Mutating a minibinder against glia maturation factor gamma

A proline near the start of a helix offers its nonpolar ring to a binding partner on mouse glia maturation factor gamma, the target of this 64-residue helical minibinder.

Target: SDSLVVCEVDPELKETLRKFRFRKETNNAAIIMKVDKDRQMVVLEDELQNISPEELKLELPERQPRFVVYSYKYVHDDGRVSYPLCFIFSSPVGCKPEQQMMYAGSKNRLVQTAELTKVFEIRTTDDLTETWLKEKLAFFR

Starting binder: NEYLEQEQALVTELYQEVVDLFKAYMEEYDALSEEERERYEEELDAIMHEIIQKFQAVEELENQ

Structure prediction before any mutation:
Amino acid sequence: SDSLVVCEVDPELKETLRKFRFRKETNNAAIIMKVDKDRQMVVLEDELQNISPEELKLELPERQPRFVVYSYKYVHDDGRVSYPLCFIFSSPVGCKPEQQMMYAGSKNRLVQTAELTKVFEIRTTDDLTETWLKEKLAFFR
Amino acid sequence: NEYLEQEQALVTELYQEVVDLFKAYMEEYDALSEEERERYEEELDAIMHEIIQKFQAVEELENQ
């Protein structure tokens, strides 16, 4: 009863994630997800198209956690173009302890449900920049 | 298991401590400078990360 809360993934969100993973569009796009405390579920909050990393930053609350899946058009140093799917856990400092516990406890199940391997965390929405994202993606070359 | 009981007690104590610290922070929020808010939030963040790591470790052991 005092354990870390693990929220289920809303079936509608699961289907949205599946469709997003197999999207054929090459524009930048994002799914923002949140924990619904009353239902103890991770639910869809918003779907966004044609959104840069800096614009995505502005859609995230500065003092509440959120989960994001972001499709980013990445131009590699050698000119190759790819469209990595990035899972971003925005966990700003100063959030309520209860929110931090619920999101932390639910992150792994959501990542497993989304079937994503590029998982990043930011501790302030200011960290979400194109420079930061490119640095993180350079590891995966 | 004595190790699990000790870790669960520690996690519970730390979580209550951070809840109390967060409440004190919010009560003083408007009176604090930006620098004071940042230091308070960094302290709270550090404690919360330790708590989360310990919870996850205990949960993993209980499920084995």

Every structure here is computed, and every verdict on binding is drawn from those models without measurement. Each step mutates the template, meaning the best binder so far. Initially, binder Y15, V18 and F22 in helix 1 and M48 in helix 2 surround the proline, target P97.

Step 1 makes Q56→D in helix 2, where the glutamine grazes target A104. The variant's predicted affinity comes out far ahead of the template's. The aspartate forms a salt bridge with target K107, which plausibly helps here, although the binder also shifts and its V19 reaches target L4. This becomes the template.

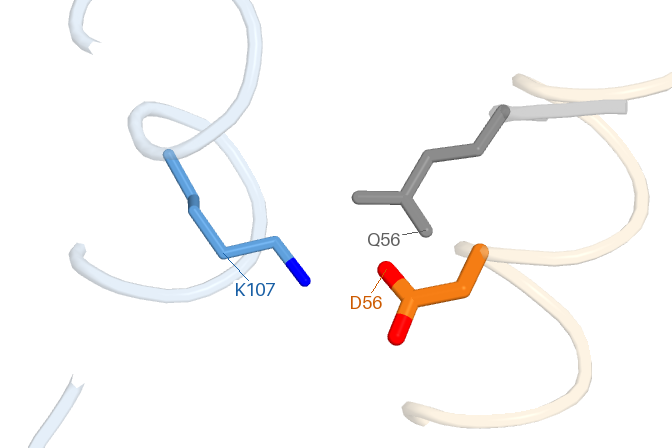
Q56→D beside target K107, with the old side chain overlaid in gray, the new in orange and the target in blue. Dashes in these pictures mark polar contacts in a single prediction; a bond that most other predictions lack is treated as absent in the text.

Step 2 pairs Y25→I in helix 1 with D45→E in helix 2. The tyrosine rests on target P97, while the aspartate touches target V93 and pairs with R123. The variant looks like a much worse binder in the model. The pose shifts, the isoleucine finds no lasting contact, and the glutamate lies against target P97. Losing either the ring or the salt bridge could be responsible.

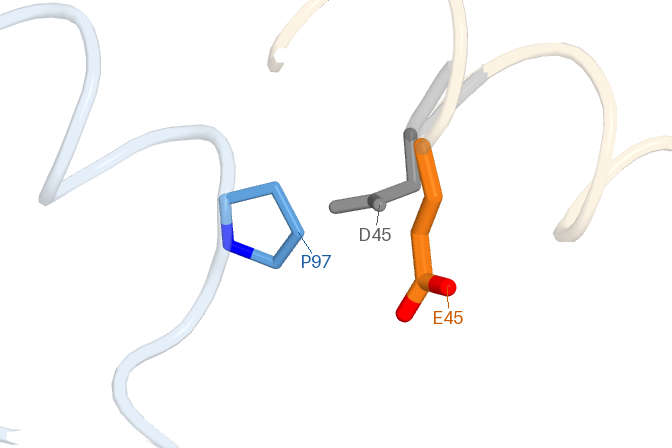
D45→E with target P97.

Step 3 combines E7→K, H49→Q and the reversal D56→Q. Binder E7, in helix 1, has no stable target contact, while in helix 2, H49 leans on target R123 and D56 pairs with target K107. Predicted binding is enhanced, and all three mutations carry forward. Binder Q49 adds a hydrogen bond to target Q100, which may offset the lost salt bridge, though its effect is not isolated.

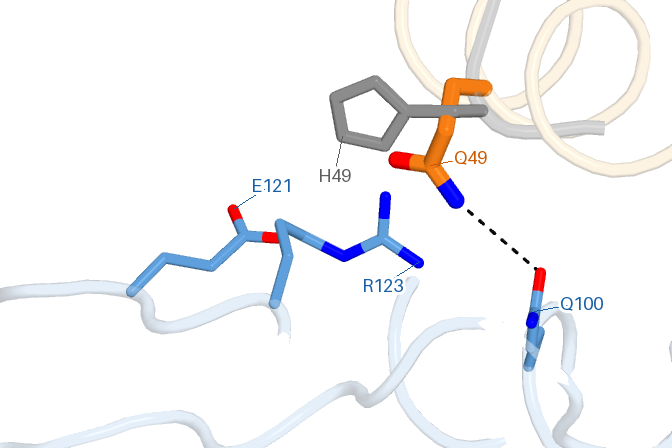
H49→Q with target Q100, E121 and R123.

Step 4 tries D45→T and F55→Y in helix 2. The aspartate meets target V93 and R123, and the phenylalanine covers target L4 and G105. This binder is predicted to underperform the template badly. No reliable pose emerges, perhaps because threonine lacks the charge or because tyrosine brings a hydroxyl to a nonpolar patch.

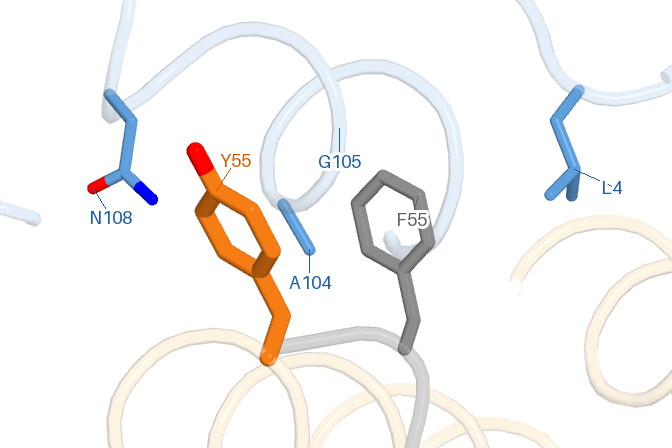
F55→Y overlaid on the template's pose, near target L4, A104, G105 and N108.

Step 5 makes E41→I in helix 2, replacing a glutamate that pairs with target R63 and lies against V93 and G94. Computed affinity comes out about even, so the template stays. Isoleucine keeps the packing, and binder E38 takes over the salt bridge, which probably compensates.

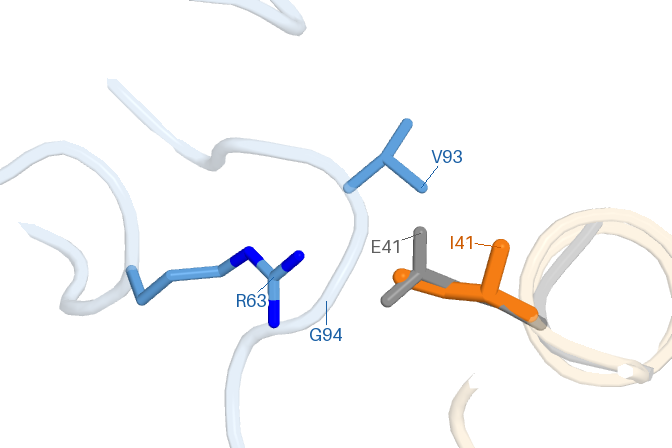
E41→I with target R63, V93 and G94.

Step 6 joins V18→F in helix 1 to I52→L in helix 2. The valine touches target L4, and the isoleucine sits against target Q100, M101 and A104. The prediction suggests a far poorer binder, with no dependable placement. The larger ring or the altered branching may spoil a close fit.

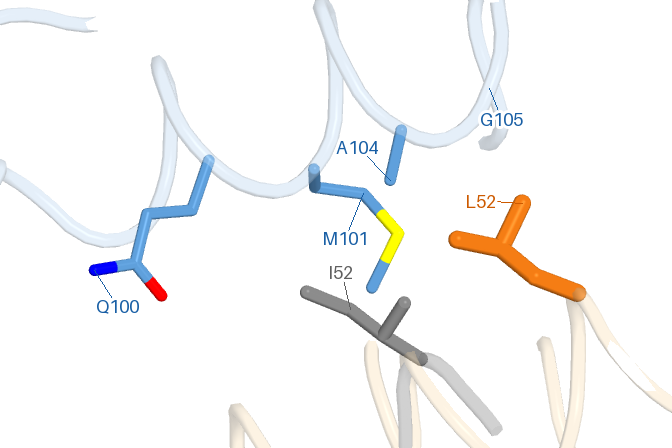
I52→L overlaid on the template's pose, near target Q100, M101 and A104.

Step 7 introduces M26→K in helix 1 and E42→W in helix 2. The methionine contacts target P97 and E98, while the glutamate has no regular partner. Modelled binding is roughly preserved, and neither mutation is kept. The lysine only brushes target E98 and the tryptophan target V93, suggesting that both positions are peripheral.

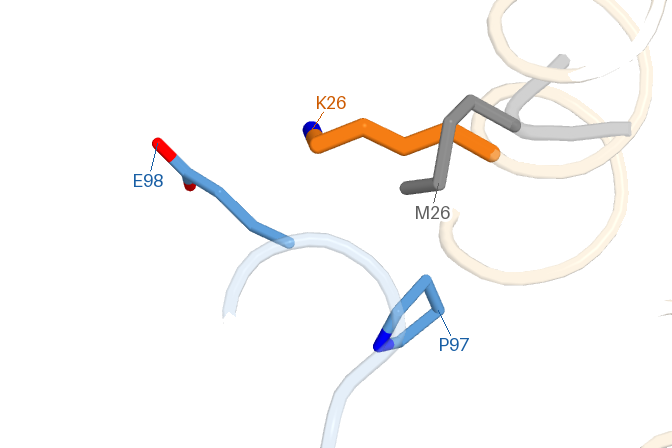
M26→K with target P97 and E98.

Step 8 couples F55→Y with E59→H, a turn further along helix 2. The phenylalanine lies on target L4 and G105, and the glutamate hydrogen-bonds to target N108. This binder is expected to fall far short of the template. It docks differently, with the tyrosine on target V6 and M101 and the histidine hydrogen-bonded to target Q40. The hydroxyl is again a suspect, but is not tested alone.

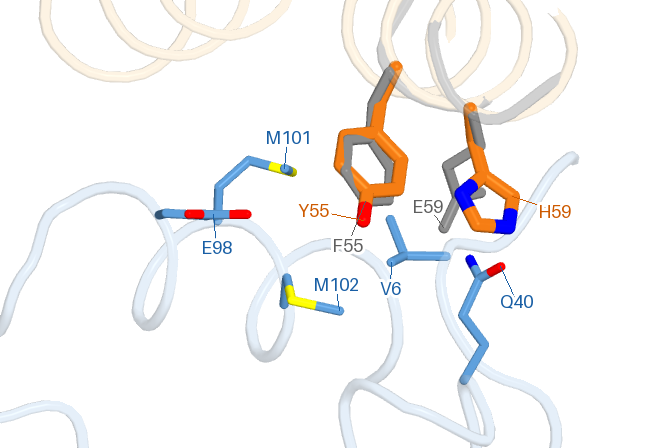
F55→Y and E59→H with target V6, Q40 and M101.

Step 9 makes M26→R and I52→P. The methionine touches target P97 and E98, and the isoleucine target Q100, M101 and A104. Predicted affinity comes out far behind, and the pose is uncertain. Proline lacks the backbone hydrogen a helix needs and may distort helix 2, though the arginine could contribute.

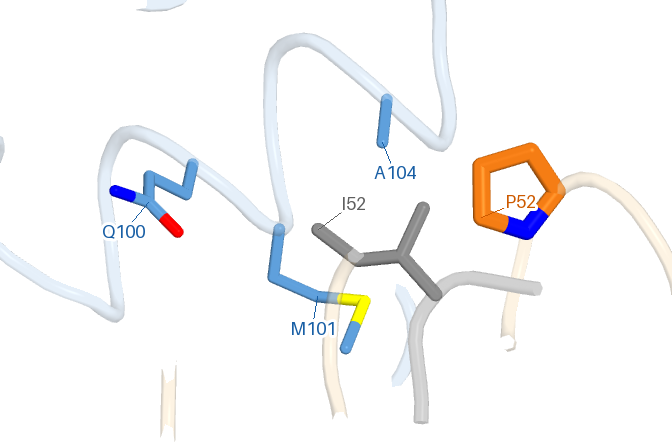
I52→P overlaid on the template's pose, near target Q100, M101 and A104.

Step 10 combines D45→W, F55→Q and Q56→E. The aspartate engages target V93 and R123, the phenylalanine covers target L4 and G105, and the glutamine skims target K107. In the model this looks like a much weaker binder, without a trustworthy pose. Removing a salt bridge and an aromatic contact together is a likely cause.

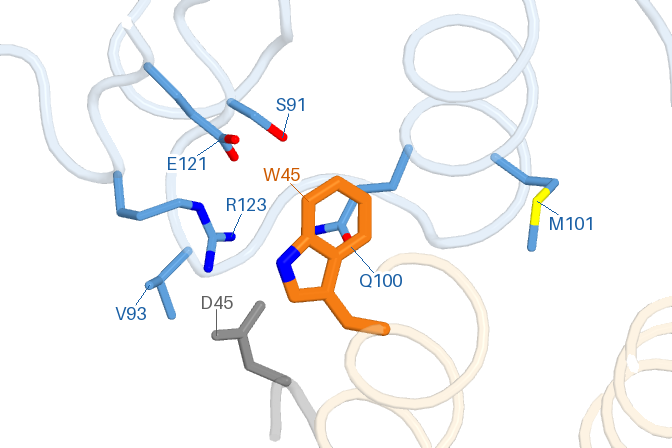
D45→W overlaid on the template's pose, near target V93, Q100 and R123.

Step 11 pairs E41→I with E59→L. The first glutamate contacts target R63, V93 and G94, and the second hydrogen-bonds to target N108. Predicted binding is enhanced, and both mutations enter the template. Binder I41 and E38 behave as in step 5, while L59 settles on target V6 and G105. Since E41→I alone is about neutral, the gain probably comes from leucine extending the nonpolar interface.

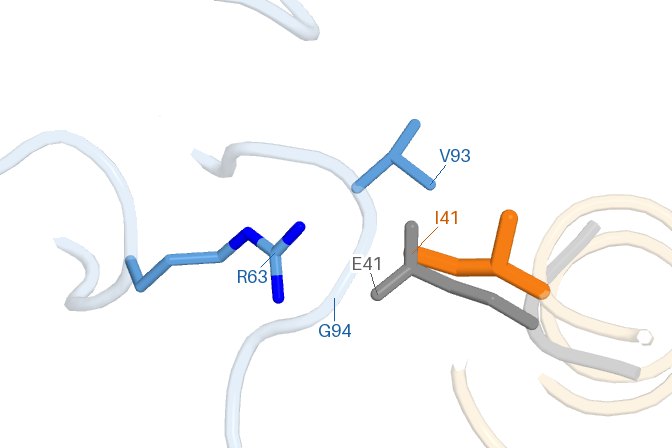
E41→I beside target R63, V93 and G94.

Step 12 makes Y15→M and F22→Y in helix 1. Binder Y15 now touches target L4, and binder F22 nestles among target S3, P97, E98 and M101. The variant is predicted to underperform the template by a wide margin. The pose shifts, leaving the methionine on target M101 and the new tyrosine on target P97 alone. The enclosed site may have no room for a hydroxyl, though either mutation could be at fault.

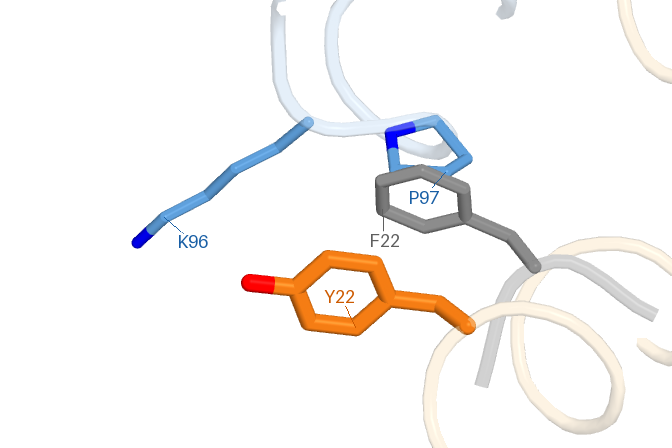
F22→Y with target K96 and P97.

Step 13 brings E38→D, M48→W and F55→M to helix 2. The glutamate pairs with target R63, the methionine spans target P97, Q100 and M101, and the phenylalanine meets target L4, M101 and G105. Computed affinity comes out far behind. The salt bridge survives, but the tryptophan retains only target P97, and the new methionine trades target L4 for A104. Poorer packing seems the likelier cause.

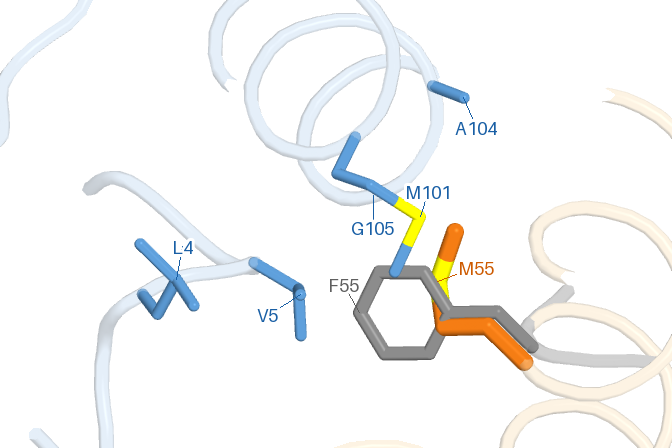
F55→M with target L4, M101, A104 and G105.

Step 14 tests M48→I alone, at the methionine spanning target P97, Q100 and M101. The modelled variant looks like a far worse binder. The pose shifts, and isoleucine reaches only target P97, as tryptophan does. A long, flexible, unbranched chain appears to fit this spot best.

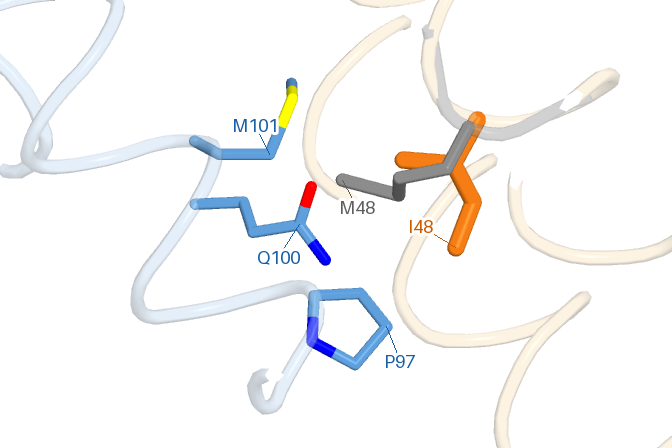
M48→I with target P97, Q100 and M101.

Step 15 makes L59→F, where leucine rests on target V6 and G105. Predicted binding is greatly diminished. The ring keeps only target V6, and as the binder shifts, its F22 loses target E98 and M101. Phenylalanine is probably too bulky to sit so close to the target helix.

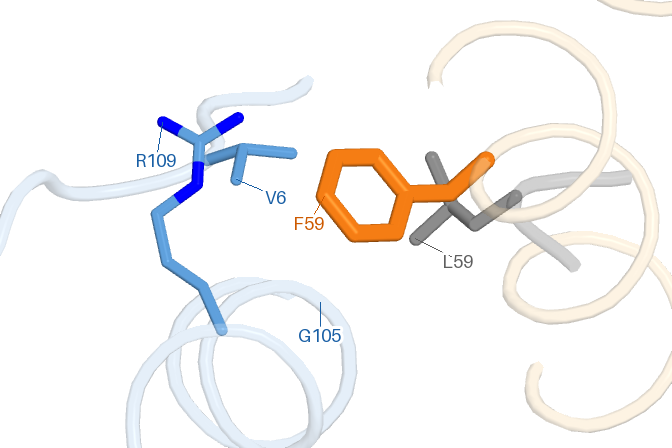
L59→F with target V6, G105 and R109.

Step 16 combines Y29→R in helix 1 with M48→W. Both original residues touch target P97, and the methionine also reaches target Q100 and M101. This binder is expected to trail far behind the template, and cannot be placed with confidence. Either mutation could disrupt the packing around the proline.

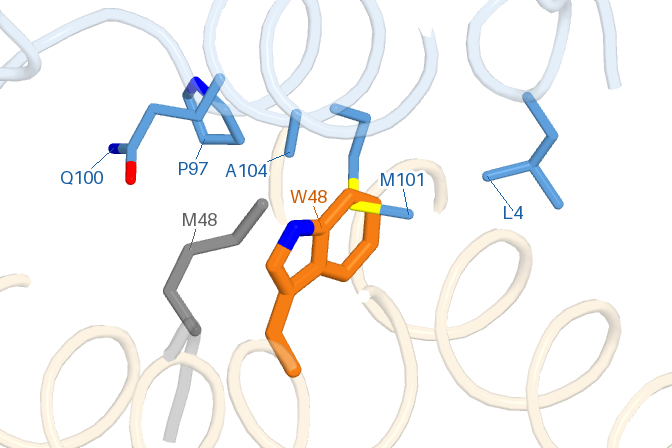
M48→W overlaid on the template's pose, near target P97, Q100 and M101.

Step 17 makes Y29→W, replacing the tyrosine on target P97. Predicted affinity comes out far behind the template's. With no convincing pose, contacts cannot explain the result, though the larger ring may simply not fit.

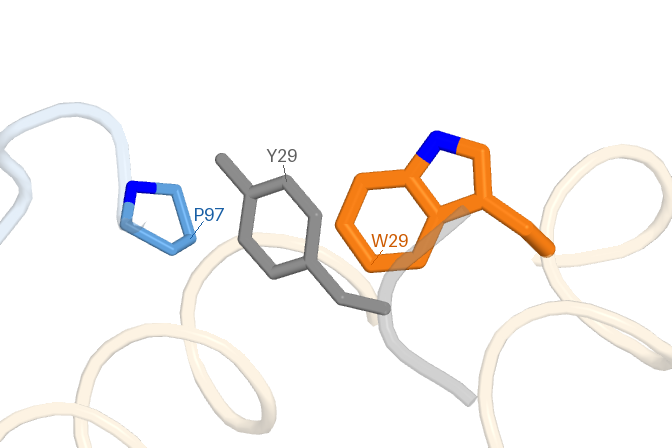
Y29→W overlaid on the template's pose, near target P97.

The best design is the template from step 11, which carries E7→K, E41→I, H49→Q and E59→L and is predicted to bind far better than the start.

Its sequence: NEYLEQKQALVTELYQEVVDLFKAYMEEYDALSEEERERYIEELDAIMQEIIQKFQAVLELENQ

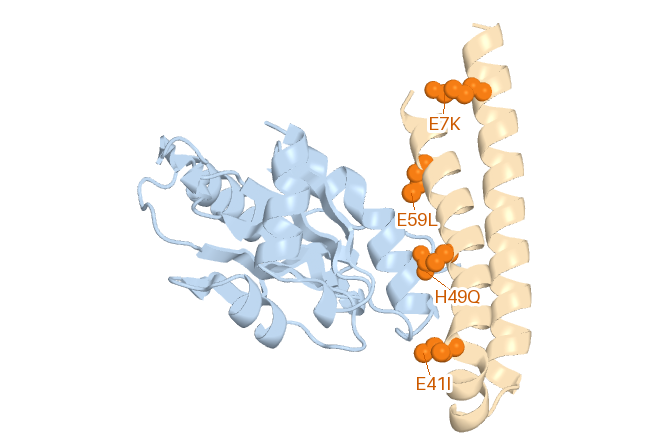
The final complex, with the target pale blue, the binder pale orange and side chains that differ from the start as orange spheres.

The predictions favor a binder that wraps target P97 and M101 in closely fitted, largely nonpolar side chains: aromatic F22, Y25 and Y29, flexible M48, and I51, with I52 alongside. Binder Y15, V18, V19 and F55 cover target L4, and a leucine at binder position 59 suits target V6 and G105. Among polar contacts, the models favor binder D45 against target R123, binder Q49 against target Q100, and an acid at binder position 38 or 41 for target R63. Binder position 56 can do without a charge.

The clearest things to avoid are branching at binder position 48 and oversized rings at 29 and 59. Combined mutations also caution, less directly, against hydroxyls on binder F22 or F55, replacing D45, and proline within helix 2.